Scientist: The surface this minibinder covers is an exposed strand of the target, with its neighboring strands and some acidic loops. The target is gliding motility protein GldC from Flavobacteriales, and the binder has 63 residues.

Target sequence: MKDEITKETTITLKVGLDENQVPVDMHWNASDGGGNGKCKAFMLSIWDEVDENTMRIDLWNKEMSVYDMQRFFHQTLLTMSDTFKNATGQENISNDIRKFADEFAKKTELLG

Starting binder: SKKRRYVEARLYLFEAPEEEARRRLEELVPELKEEGFEVKVRPFPRPDGNVRVWVFAIRITDE

How do they fit together?

Colleague: All the structures and outcomes here come from computation, with nothing measured experimentally. The binder's first strand runs antiparallel to the target's, making backbone hydrogen bonds to target T9, I11, L13, V15 and L17. Its helix lies by target E4 and I5, and its other strands reach the target stretch from I46 to V50. Each mutant is compared with the baseline, the best design so far.

Scientist: What does V7M do in the binder's first strand?

Colleague: V7 pairs with the backbone of target V15. The mutant ranks worse, so the starting design stays. No reliable bound arrangement emerges, leaving no contacts to explain why.

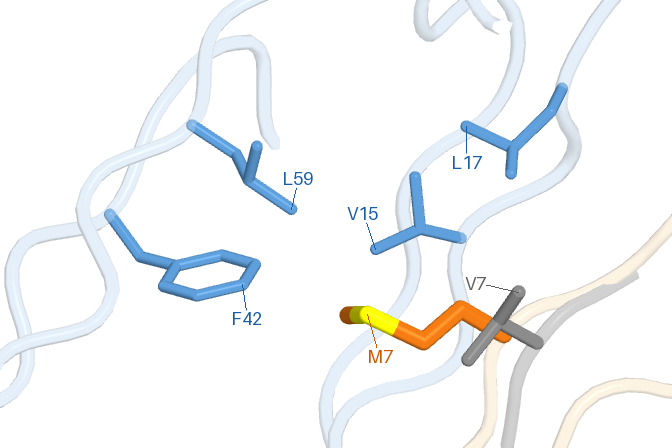
V7M beside target V15, L17, F42 and L59, with the old side chain gray, the new one orange and target residues blue. Dashes in these pictures mark polar contacts in a single prediction; a bond that most other predictions lack is treated as absent in the text.

Scientist: And E20F, in the helix?

Colleague: Binder E20 rests against target E4 and hydrogen-bonds to its backbone. E20F comes out ahead in the prediction and joins the baseline. Phenylalanine gives up the hydrogen bond but still touches E4. Removing a negative charge beside an acidic residue may outweigh that loss.

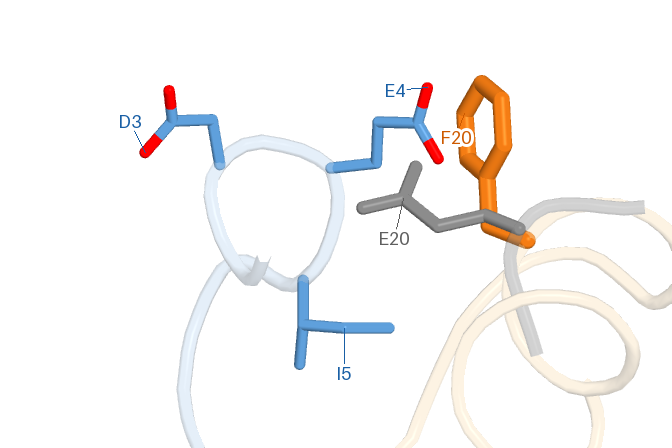
E20F with target D3, E4 and I5.

Scientist: What about Y12K in the first strand?

Colleague: Y12 lies against target E8 and T10. The ranking is essentially unchanged, and the baseline keeps tyrosine. Lysine touches T10 and hydrogen-bonds to it, perhaps making up for the lost E8 contact.

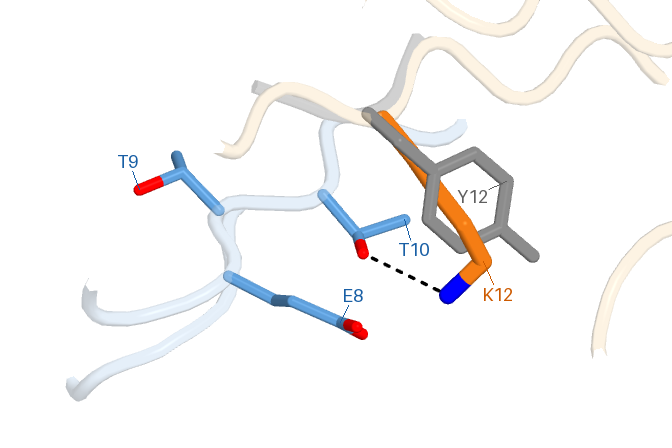
Y12K alongside target E8, T9 and T10.

Scientist: How does Y6Q fare, on the same strand?

Colleague: Y6 covers target K14, V15 and G16 and hydrogen-bonds to target D25. This mutant is predicted to bind far worse, so Y6 stays. The binder cannot be placed with confidence. Since glycine has no side chain, a broad ring may fill the space over G16 in a way glutamine cannot.

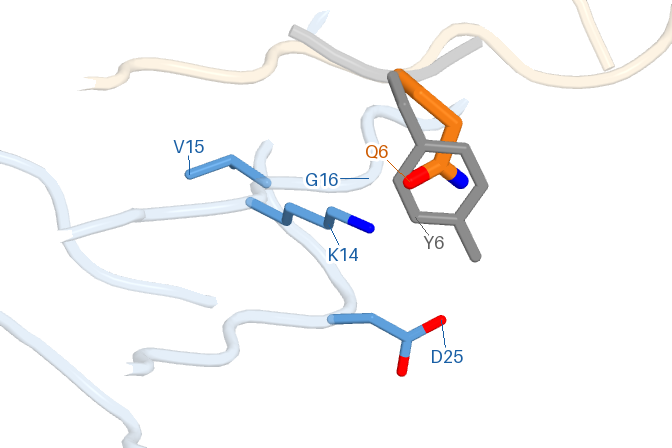
Y6Q with target K14, V15, G16 and D25.

Scientist: Back in the helix, what happens with E27D?

Colleague: Binder E27 has no lasting contact with the target. The mutant ranks about level and is not kept. Aspartate makes no stable contact either, so shortening this acid probably goes unfelt at the interface.

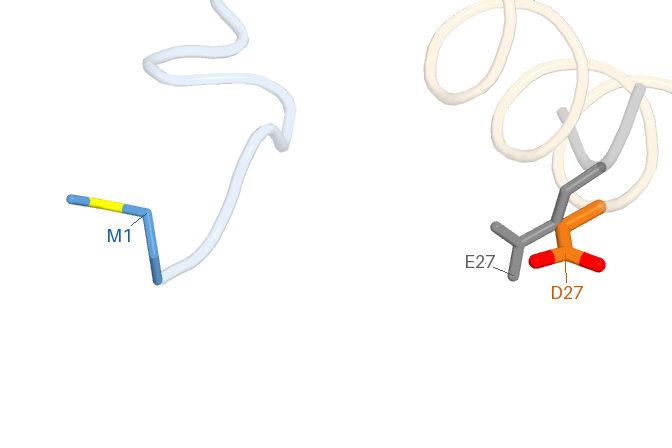
E27D shown with target M1.

Scientist: And R23N, a turn away?

Colleague: R23 also lacks a steady partner on the target. The prediction hardly moves, and the baseline stands. Asparagine is just as unengaged, which suggests this position contributes little directly.

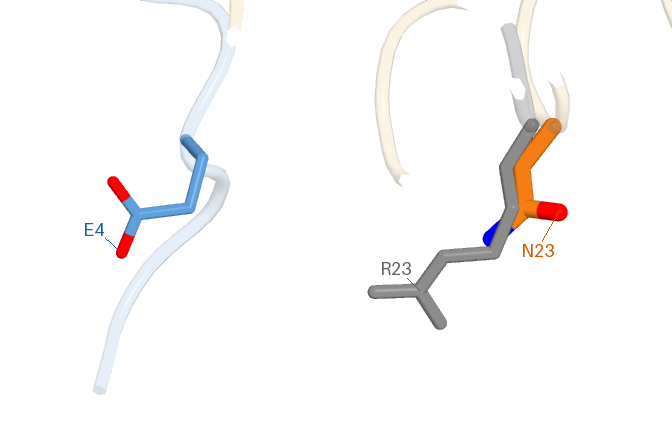
R23N shown with target E4.

Scientist: What does A9V do in the first strand?

Colleague: A9 makes a backbone hydrogen bond with target L13. The mutation is computed to be roughly neutral, so alanine remains. Valine keeps that bond, but although it generally suits strands, its extra carbons find no new contact.

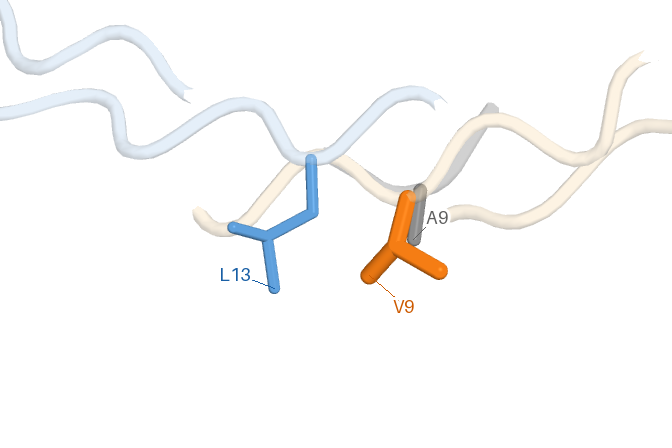
A9V opposite target L13.

Scientist: What about V7M on the baseline that carries F20?

Colleague: V7 still has only its backbone pairing with target V15. Here the modelled interface improves, and M7 is carried forward. Methionine keeps the pairing and also nestles against V15, plausibly because its flexible, nonpolar chain reaches farther.

Elsewhere, binder K40 gains a salt bridge with target D48, and binder W54 and F56 gain contacts with target I46 and I57 respectively, while binder Y6 loses its hydrogen bond to target D25. The benefit may therefore be spread across the interface. The same mutation ranks worse in the starting design, so its effect appears to depend on the surrounding sequence, though the contacts do not show how.

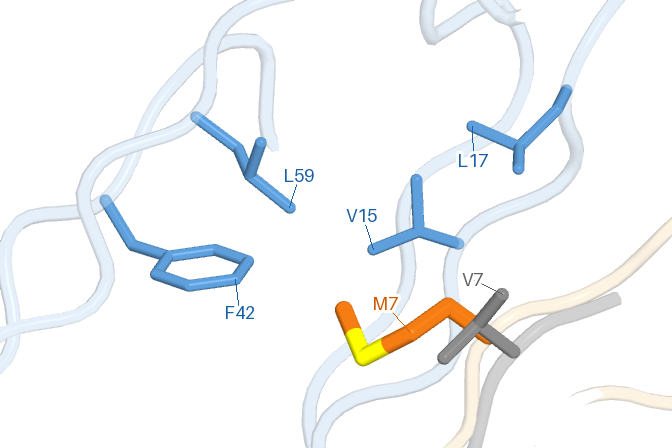
V7M with target V15, L17, F42 and L59.

Scientist: How does Y6R compare?

Colleague: In this baseline, Y6 still lies across target K14, V15 and G16. The mutant falls far behind in the prediction and is dropped. It yields no dependable complex. With glutamine and arginine faring alike, the aromatic ring looks important, and arginine may also be repelled by target K14.

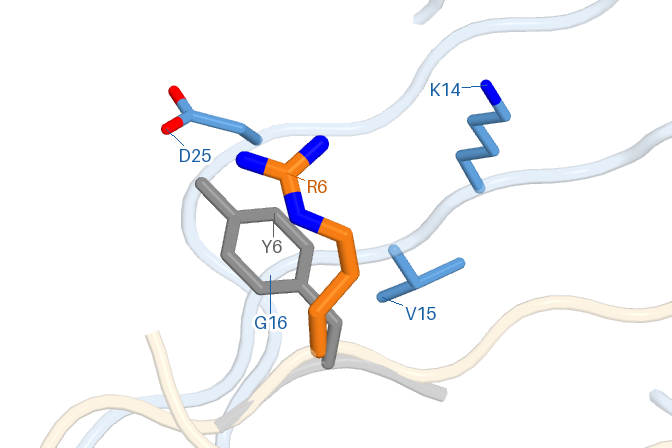
Y6R with target K14, V15, G16 and D25.

Scientist: In the third strand, what comes of R52S?

Colleague: Binder R52 forms a salt bridge with target E49 in the starting design, but only grazes it in this baseline. The mutant ranks far better and becomes the baseline. Serine has no persistent target contact, so direct contacts do not explain the gain. Possibly, removing a long, underused side chain lets its neighbors settle against the target.

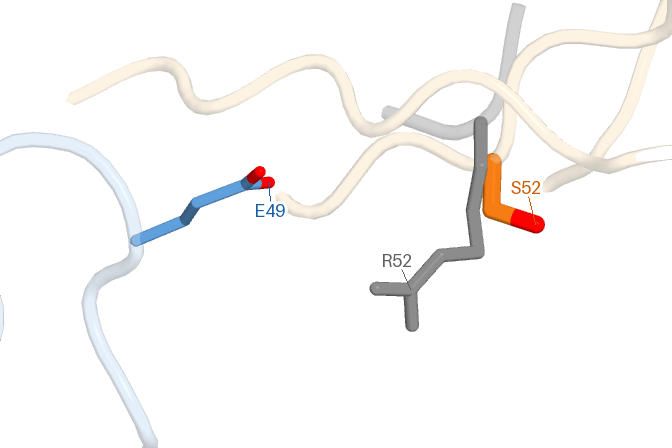
R52S shown with target E49.

Scientist: What about R5F, where the first strand begins?

Colleague: R5 pairs with the backbone of target L17 and leans on that residue. The mutation is computed to be strongly unfavorable, so arginine stays. Phenylalanine keeps both interactions and also touches target E19, but binder R4 loses its contact with target G16, and binder E63 its salt bridge with target K14. Those losses may cost more than the added contact supplies.

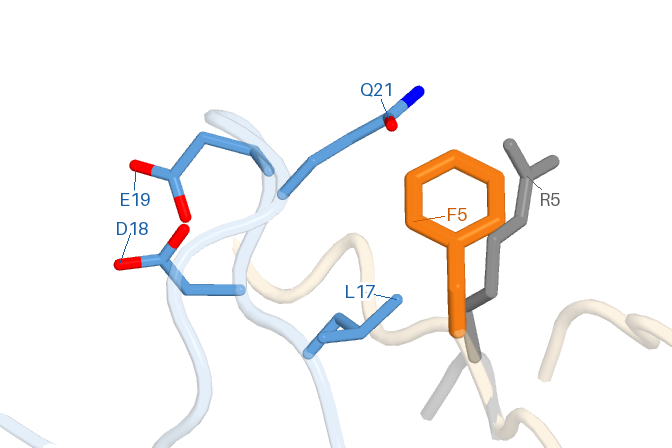
R5F beside target L17, D18, E19 and Q21.

Scientist: And R10G, farther along that strand?

Colleague: R10 sits against target T12. The mutant is predicted to bind much worse and is set aside. No convincing placement of the binder results. Glycine removes the side chain and loosens the backbone, and either change could undermine the strand pairing.

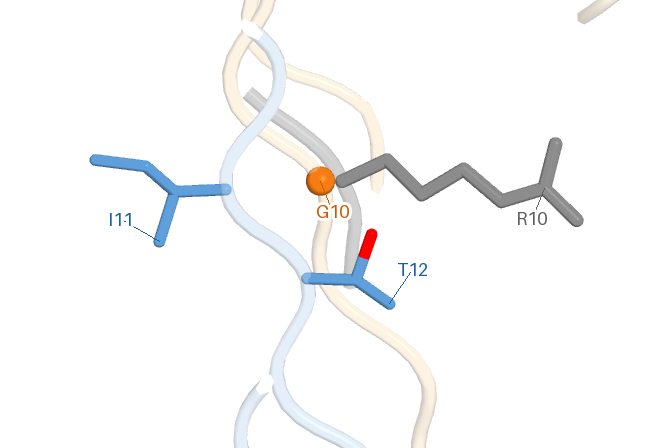
R10G opposite target I11 and T12.

Scientist: What does M7H do?

Colleague: Binder M7 holds target V15 through backbone pairing and packing. The modelled interface deteriorates sharply, so methionine is retained. There is no trustworthy bound structure to inspect, but a rigid, polar ring probably suits this hydrophobic patch less well than valine or methionine.

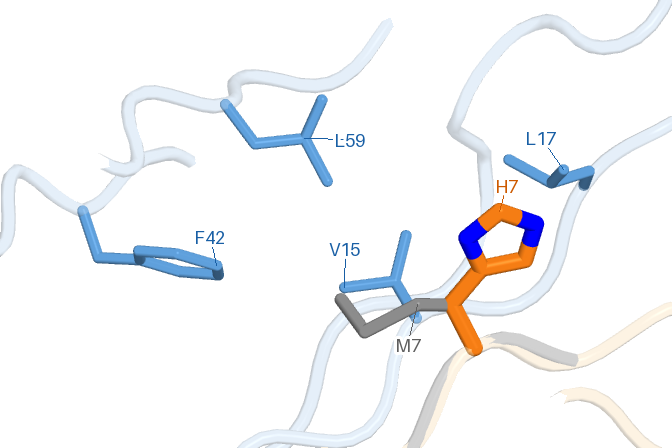
M7H with target V15, L17, F42 and L59.

Scientist: How about A16L, at the end of the first strand?

Colleague: Binder A16 only brushes target I5. This mutant ranks far worse, and alanine stays. Leucine reaches target E4, and binder Y6 regains its hydrogen bond to target D25. However, binder L11 comes away from target I46, binder W54 from target D48, and binder R42 loses a salt bridge with target D51. The added bulk may shift the binder enough to disturb distant contacts.

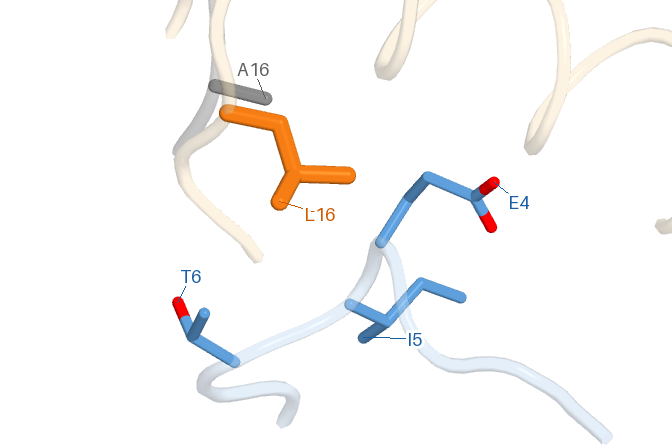
A16L near target E4, I5 and T6.

Scientist: In the second strand, what happens with F44I?

Colleague: Binder F44 rests on target E49. The two designs come out about even, leaving the baseline as it is. Isoleucine makes the same contact, so an aromatic ring seems unnecessary here.

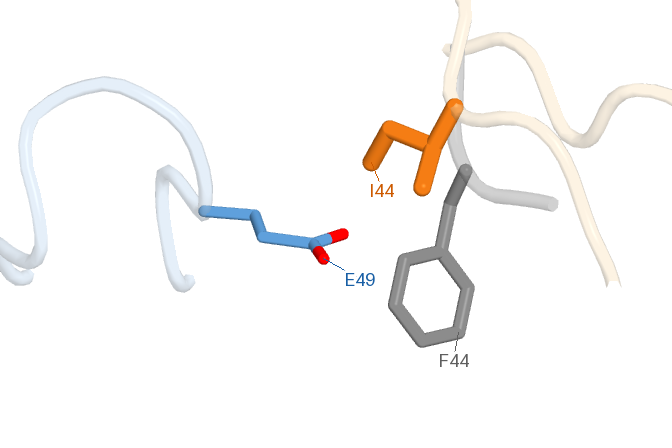
F44I beside target E49.

Scientist: And R5P in the first strand?

Colleague: R5 has its backbone bond and packing with target L17. The mutant comes out behind in the prediction and is not adopted. Proline keeps a backbone bond to L17 but loses the packing, which binder R4 picks up. Binder Y6 loses touch with target G16, and the salt bridge from binder E63 to target K14 disappears, as with R5F. Arginine may help hold this end in position, while proline's constrained backbone generally fits strands poorly.

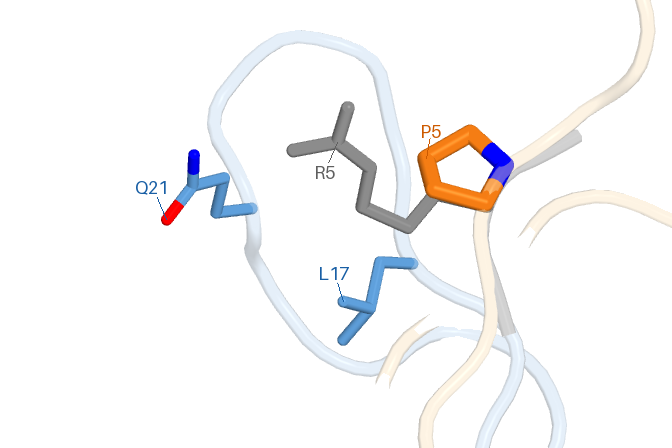
R5P with target L17 and Q21.

Scientist: Which design is best overall?

Colleague: The one carrying V7M, E20F and R52S. It ranks far better than the start, and its interface is predicted with confidence.

Final binder: SKKRRYMEARLYLFEAPEEFARRRLEELVPELKEEGFEVKVRPFPRPDGNVSVWVFAIRITDE

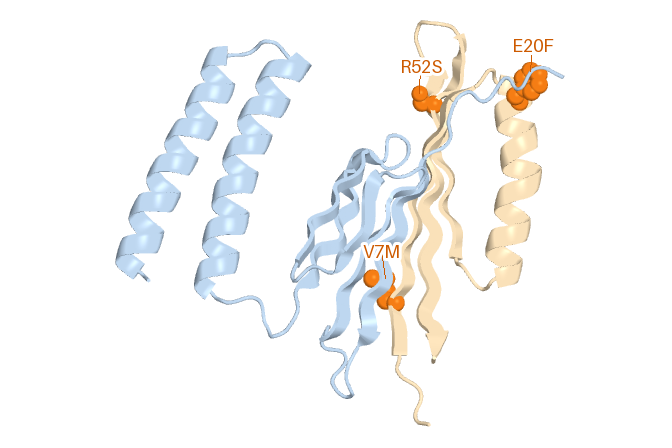
The whole final complex, with the target pale blue, the binder pale orange and side chains that differ from the start as orange spheres.

Scientist: So what does this target want from a binder?

Colleague: The predictions favor a regular strand pairing with the target through binder positions 5, 7, 9, 11 and 13. Along it they prefer arginine at 5, tyrosine at 6 over target G16, arginine over glycine at 10, and a small residue at 16. Methionine at 7 is favored once phenylalanine replaces the acid at 20, and serine is preferred to arginine at 52.

In the final model, binder K40 and R42 pair with target D48 and D51, while binder W54 and F56 cover target I46, M55 and I57, though no mutant tests those four binder positions. Binder positions 9, 12, 23, 27 and 44 tolerate the one substitution tried at each. The predictions argue against glycine or proline in the pairing strand, phenylalanine at 5, flexible polar replacements for the ring at 6, histidine at 7 and added bulk at 16.